# A nanobody against a bacterial SH3 domain-containing protein

The starting design was a 117-residue nanobody that sat against its target using all three CDR loops and part of its framework. The target was an SH3 domain-containing protein from Pseudomonadota, possibly just one domain of it. All structures and outcomes here came from computer predictions, not from experiments.

Target sequence: MSAIIKSFLAKYKLTNLAAALVWVVLPLTAQADSGHQAQTNKDAIVRSCPNRLCPVVQTLPKGIKFSWVLAKNGFVNIADSTLWVATTDIK

Starting nanobody: EVQLVESGGGLVQPGGSLRLSCVGSGRTSGIFYTGWYRQAPGQEPEFLARIFSLGSTDYADSVKGRFTISRDLAKSTVYLQMDYLKPEDTAVYYCNAFFLTGPGNAWGQGTQVTVSS

Modelled complex:
Amino acid sequence: MSAIIKSFLAKYKLTNLAAALVWVVLPLTAQADSGHQAQTNKDAIVRSCPNRLCPVVQTLPKGIKFSWVLAKNGFVNIADSTLWVATTDIK
Amino acid sequence: EVQLVESGGGLVQPGGSLRLSCVGSGRTSGIFYTGWYRQAPGQEPEFLARIFSLGSTDYADSVKGRFTISRDLAKSTVYLQMDYLKPEDTAVYYCNAFFLTGPGNAWGQGTQVTVSS
């Protein structure tokens, strides 16, 4: 389940009060957020998948900060998205 | 904080067209992309389209050729043009904005689209 879908479900839990009462019960340690911070060290290329052959969707100027949790194939995933930046473009 | 308000939904016959609007207000600076999802009863939300801050676009395969995302920056508005509508397009349509910082995703309250003969 993508991070975007999870954020949607979190937003709309209050519109379903009966389900919300059932849903409240357990603090899950697996939900603990240990995300990392990154800052672009150059004009960074944002891609749609974690590979240098993946489509470029946009660039970020030097100095842009973002959070990430997932890393794959020399890329980090911009948190709560489906977008990827090479580790060589960040510090 | 940002507010997103969808409009333009309604009842339309199969083969018809609708244009949805998503008007942003409040803190709209910093939006990295704005997009559209839909949710039909009993289904998970489905990504449709997004437009990035510099203007590039991305579409789900299921709607390519029928749906077009566009924007009017002066009005802080993103549009979804929906053509050749089918009963399967019946759903609540949600606008979404993504920020690189802060909470990540923001959502509108949704607009109902019903395609029925």
């Amino acid at each position: 389940m993508s991070a975007i879908i999870k954020s949607f479900l979190a937003k709309y839990k209050l519109t379903n009060l009966a389900a919300a009462l059932v849903w409240v019960v357990l603090p899950l340690t697996a939900q603990a957020d240990s995300g990392h911070q990154a800052q672009t060290n150059k004009d960074a290329i944002v891609r749609s998948c974690p590979n240098r052959l993946c489509p470029v969707v946009q660039t970020l100027p030097k100095g842009i900060k973002f959070s990430w949790v997932l890393a794959k194939n020399g890329f980090v995933n911009i948190a709560d998205s489906t977008l990827w930046v090479a580790t060589t473009d960040i510090k | 904080e940002v507010q997103l308000v969808e409009s333009g939904g309604g009842l339309v016959q199969p083969g018809g067209s609708l244009r949805l609007s998503c008007v942003g207000s409040g803190r709209t600076s910093g939006i990295f992309y704005t997009g559209w999802y839909r949710q039909a009863p009993g289904q998970e939300p489905e990504f449709l389209a997004r437009i990035f801050s510099l203007g590039s676009t991305d579409y789900a395969d299921s709607v390519k050729g029928r749906f077009t995302i566009s924007r009017d920056l002066a009005k802080s508005t993103v549009y979804l043009q929906m053509d050749y509508l089918k009963p399967e397009d019946t759903a609540v349509y949600y606008c979404n904005a993504f920020f690189l910082t802060g909470p990540g995703n923001a959502w509108g309250q949704g607009t109902q689209v019903t395609v029925s003969s």

Residues are numbered sequentially along each chain, not by an antibody scheme. The binder's CDR1 and CDR2 lay against a patch formed by target Val57, Gln58, Leu60 and Leu83. CDR3 reached the target loop around Ile78, Asp80 and Ser81, while framework residues such as Tyr37, Pro45 and Trp107 covered the helix bearing target Ile4 and Phe8.

Each candidate made one or more swaps in the reference, meaning the best design up to that point, and was compared with it.

## CDR1 and CDR2 along the target's strands

The first candidate carried F32G in CDR1, where the binder's Phe32 had rested on target Val46, Gln58, Leu60 and Leu83. It underperformed in silico and could not be placed reliably on the target. Glycine has no side chain, so the swap probably uncovered a largely hydrophobic patch while loosening the loop.

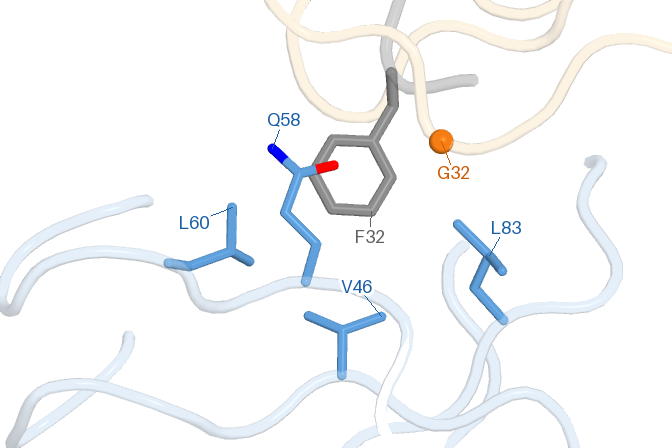
F32G beside target Val46, Gln58, Leu60 and Leu83, with the old side chain gray, the new one orange and target residues blue. Throughout, dashed lines are the polar contacts of just the one model drawn; a bond that most other predictions lack is treated as absent in the text.

The next candidate combined F32L, L54D and N105T. Besides replacing Phe32, it changed Leu54 in CDR2, which lay against target Gln58 and hydrogen-bonded to it through the backbone. It also changed Asn105 in CDR3, which touched target Ser7 and bonded to the backbone of Asp80. The combination ranked lower, with no dependable pose, and the loss could not be assigned to any single swap.

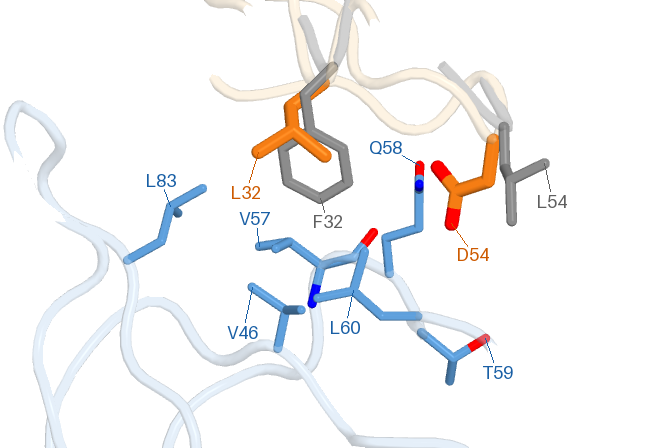
F32L and L54D in superimposed designs, near target Val46, Gln58, Leu60 and Leu83.

L54Y alone put a large aromatic side chain where leucine had met target Gln58. This swap was expected to hurt. The binder's position became uncertain, perhaps because the rigid ring fitted poorly beside the strand.

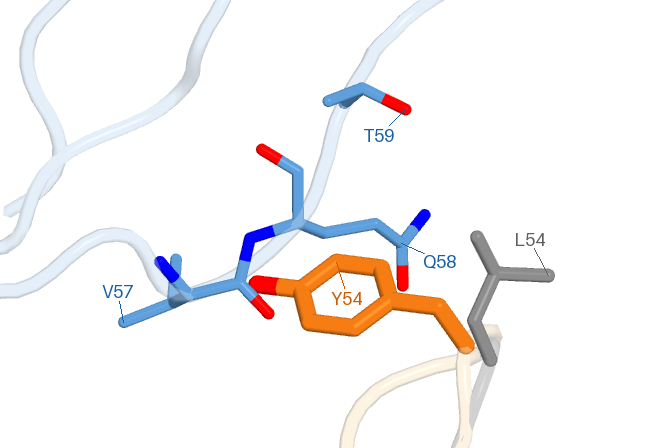
L54Y in superimposed designs, beside target Val57, Gln58 and Thr59.

S56K changed a CDR2 serine that had hydrogen-bonded to the backbone of target Val57. The candidate outperformed the reference in silico and took its place. The binder's Lys56 bonded to the backbone of target Val56 and lay against Val57. Lysine's length probably allowed it to offer both a polar tip and a nonpolar stem to this strand.

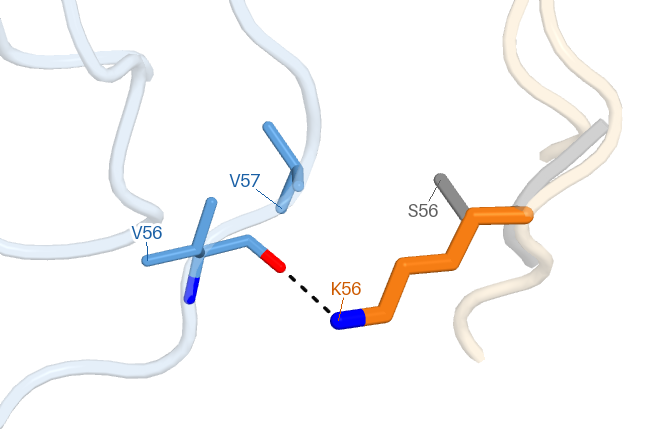
S56K beside target Val56 and Val57.

With Lys56 carried forward, Y33D replaced the CDR1 tyrosine that leaned on target Leu83. The candidate was predicted to bind far more weakly, and no trustworthy arrangement emerged. A short, charged aspartate was probably a poor substitute for a ring covering a leucine.

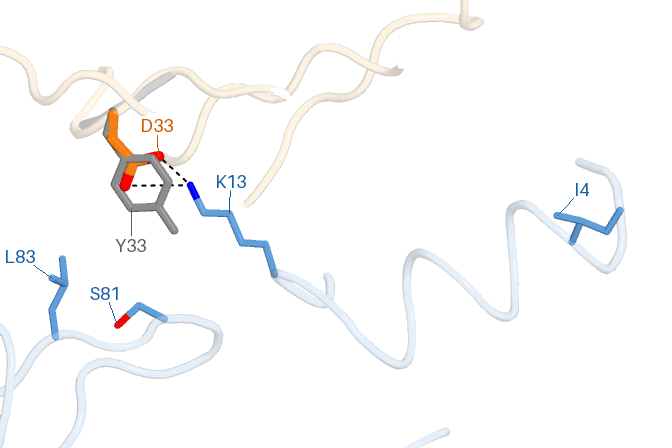
Y33D with target Ile4, Lys13, Ser81 and Leu83.

R50L, L54R and K56I then changed CDR2 together. Arg50 had hydrogen-bonded to target Thr82, Leu54 had met Gln58, and Lys56 had engaged target Val56 and Val57. This candidate ranked far lower and lacked a convincing pose. Lost side-chain hydrogen bonds may have mattered, but the swaps' separate effects were unknown.

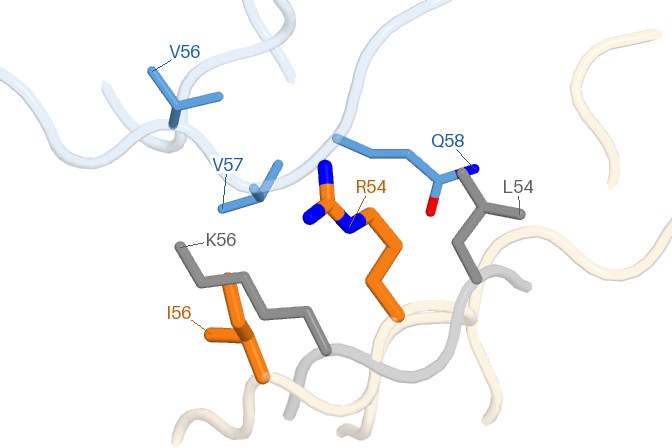
L54R and K56I near target Val56, Val57 and Gln58.

## CDR3 and the target loop around Asp80

Another candidate joined L54D in CDR2 to T101S and G102L in CDR3. Leu54 had contacted target Gln58, Thr101 had only grazed target Lys65, and Gly102 had no lasting partner. Predicted to bind more tightly, the candidate became the reference with all three swaps.

Asp54 hydrogen-bonded to target Gln58, Ser101 brushed Ser67 and Ala79, and Leu102 settled against Ser67, Val69, Ala79 and Asp80. The pose also shifted. In the framework, Tyr37 gained target Phe8, Gln39 bonded to Ser7, and Glu44 reached Lys11. Meanwhile the binder's Phe32 left target Leu83, Pro45 left Ile5, and Arg50 lost its bond to Thr82. Leucine covering unused surface was a plausible source of the gain, although no swap was isolated. L54D had now appeared in both a lower-ranked and a higher-ranked combination, which showed how little a group reveals about one member.

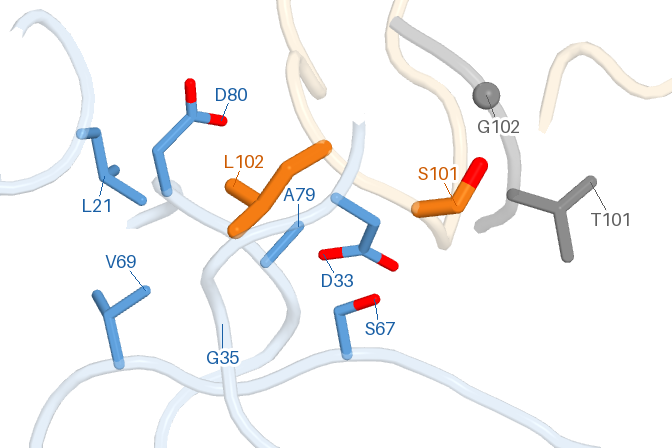
G102L and T101S in superimposed designs, near target Ser67, Val69, Ala79 and Asp80.

F99V shrank a CDR3 residue that had only skimmed target Ala79. The candidate underperformed in silico. Val99 made the same marginal contact, so local packing did not explain the result. Farther away, the framework's recent contacts with target Phe8, Ser7 and Lys11 disappeared, while binder Tyr37 met target Ile4 and Trp107 bonded to Ser7. Phe99 may have helped indirectly by supporting the loop's shape.

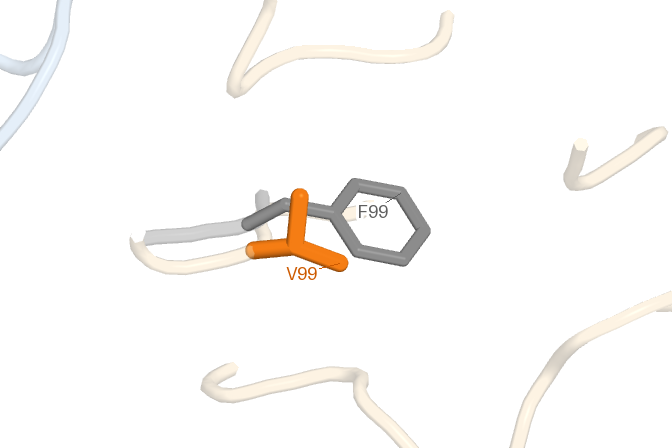
F99V, with no target residue close enough to be drawn.

Next door, F98L replaced a ring that lay against target Ile78, Ala79 and Ser81. This candidate ranked far higher and became the reference. Leu98 itself kept only target Ser81. Elsewhere, binder Phe32 gained target Ile78, Gln39 gained Ile4, and Asn105 gained Phe8, while Lys56 lost a hydrogen bond to Gln58 and Leu100 left Leu60. A smaller, still hydrophobic side chain may have let the surrounding surfaces settle together better.

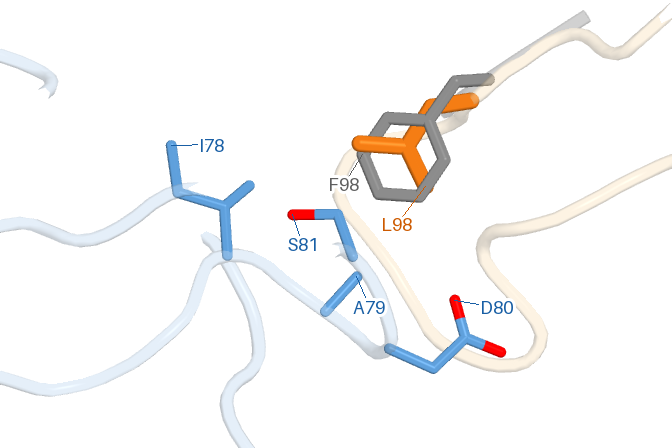
F98L beside target Ile78, Ala79, Asp80 and Ser81.

L98N then exchanged that leucine, resting on target Ser81, for a polar residue of similar size. The swap was expected to hurt badly, and the complex had no reliable geometry. Size alone seemed insufficient: an amide in this sheltered setting may have lacked hydrogen-bond partners.

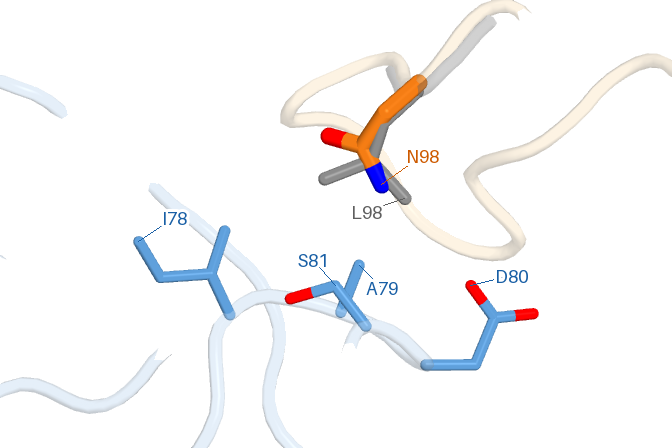
L98N in superimposed designs, beside the target loop from Ile78 to Ser81.

## The Leu83 patch and the neighbouring loops

F52S removed a CDR2 ring that spanned target Val57, Gln58 and Leu83. Predicted binding was far weaker. Ser52 scarcely reached Gln58, binder Phe32 lost target Gln58 and Ile78, and Arg50 lost its packing against Leu83. A new hydrogen bond from binder Tyr33 to target Gln58 did not compensate. The ring had probably supported its neighbours as well as making its own contacts.

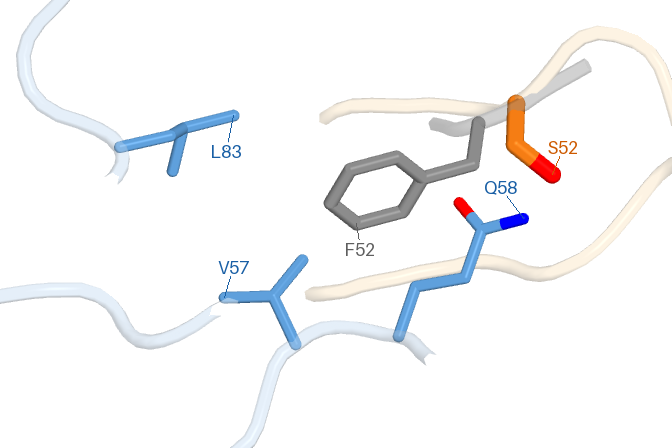
F52S with target Val57, Gln58 and Leu83.

F52I offered the same target residues a branched hydrophobic side chain in place of phenylalanine. It ranked far below the reference, without a credible pose. Taken with the serine result, this suggested that the site needed the breadth of a flat ring as well as nonpolar character.

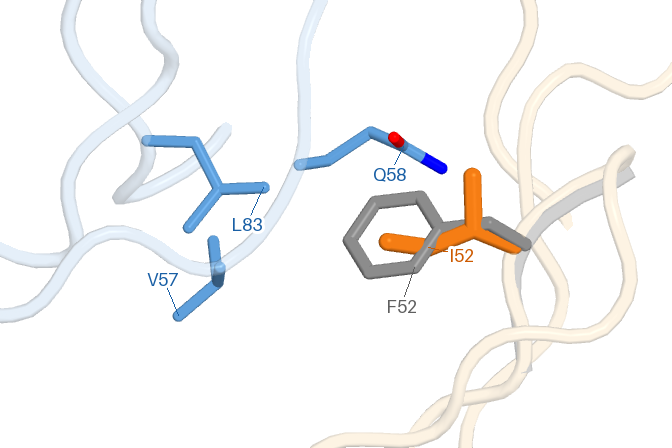
F52I in superimposed designs, with target Val57, Gln58 and Leu83.

Back in CDR3, L98R put a long, positive side chain where leucine touched target Ser81. The candidate underperformed severely in silico, and its placement was unresolved. Although the acidic target Asp80 lay nearby, arginine's bulk and charge probably suited this position poorly, consistent with leucine's advantage over both phenylalanine and asparagine.

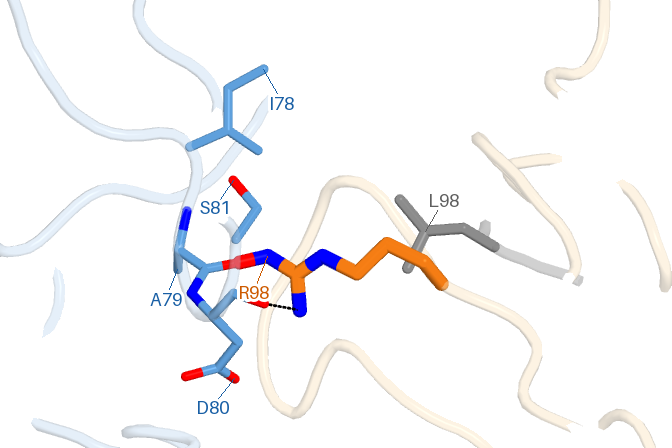
L98R near target Ile78, Ala79, Asp80 and Ser81.

F32L, D54G and L102T altered all three CDRs at once. Phe32 had covered target Gln58, Leu60 and Ile78, Asp54 had bonded to Gln58, and Leu102 had lain against Ser67, Val69, Ala79 and Asp80. The candidate was predicted to bind much more weakly, with no well-defined pose. Each swap trimmed a contacting side chain, so any or all could have contributed.

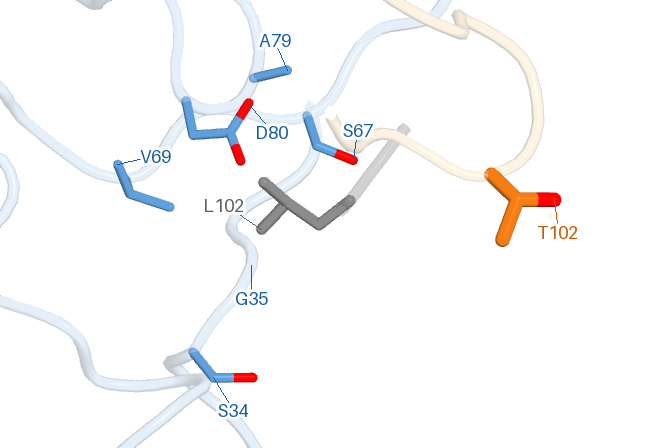
L102T in superimposed designs, near target Ser67, Val69, Ala79 and Asp80.

Y33K placed a flexible, positive side chain at the CDR1 site where tyrosine met target Leu83. It ranked much lower and could not be positioned with confidence. Since both charges had fared poorly here, losing the ring was a likelier explanation than the sign of the charge.

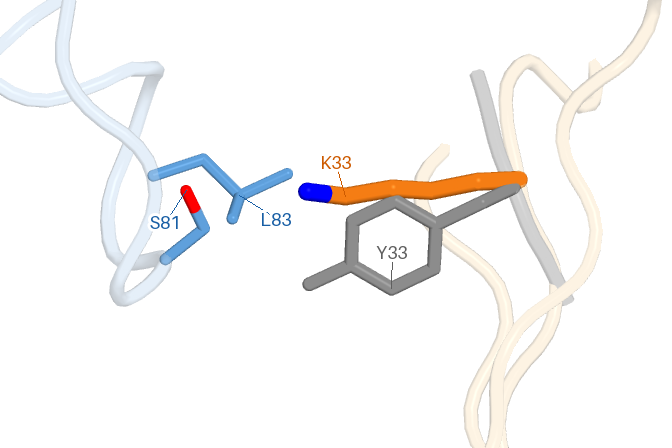
Y33K in superimposed designs, beside target Ser81 and Leu83.

F32S, L102R and N105G also came as a group. Phe32 and Leu102 had held the patches around target Leu60 and Val69, respectively. Asn105 had touched target Phe8 and hydrogen-bonded to both the backbone and side chain of Asp80. Together the swaps were expected to hurt greatly, and no clear pose was found. Nonpolar packing and a polar anchor had probably been lost together, leaving their shares uncertain.

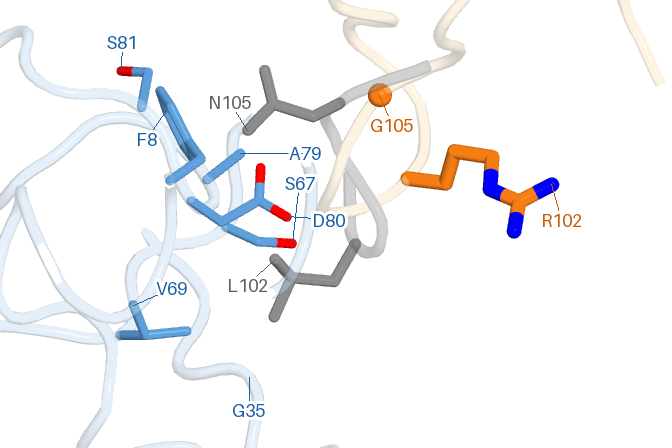
L102R and N105G in superimposed designs, near target Phe8, Ser67, Val69 and Asp80.

R50V shortened the CDR2 arginine, which by then lay against target Leu83 and no longer bonded to Thr82. The candidate fell far below the reference in silico, with no reliable placement. Valine, though hydrophobic, may have been too short to reproduce the packing of arginine's long stem.

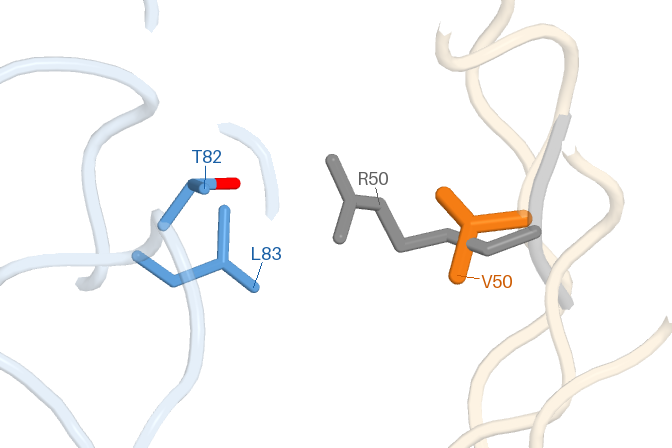
R50V in superimposed designs, beside target Thr82 and Leu83.

## The assembled interface

The best design overall was the F98L candidate, which carried L54D, S56K, F98L, T101S and G102L. It ranked far higher than the start, and its interface was predicted with confidence.

Final nanobody: EVQLVESGGGLVQPGGSLRLSCVGSGRTSGIFYTGWYRQAPGQEPEFLARIFSDGKTDYADSVKGRFTISRDLAKSTVYLQMDYLKPEDTAVYYCNALFLSLPGNAWGQGTQVTVSS

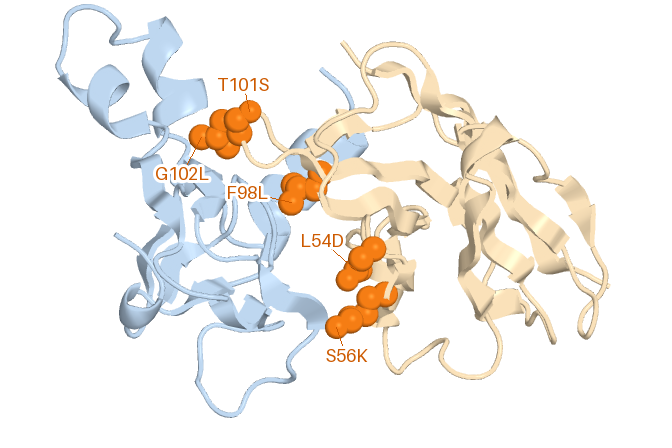
The whole final complex, with the target pale blue, the binder pale orange and side chains that differ from the start as orange spheres.

## What the target wanted

The predictions favored aromatic rings at binder positions 32, 33 and 52, covering target Val57, Gln58, Leu60, Ile78 and Leu83. Long side chains were preferred alongside them: arginine over valine at 50, and lysine over serine at 56. Asp54 supplied a hydrogen bond to target Gln58, though its own benefit was never isolated.

In CDR3, the predictions favored a medium-sized hydrophobic leucine at 98 and phenylalanine over valine at 99. The best design also placed Leu102 against target Val69 and Ala79 and used Asn105 to bond with Asp80, but these positions were changed only in combinations. Framework Tyr37, Pro45 and Trp107 covered the helix around target Phe8 and were never varied.

The swaps to avoid, according to the predictions, were those that shrank the rings at 32, 33 or 52, put charge at 33, put tyrosine at 54, shortened Arg50, or made position 98 polar or bulky.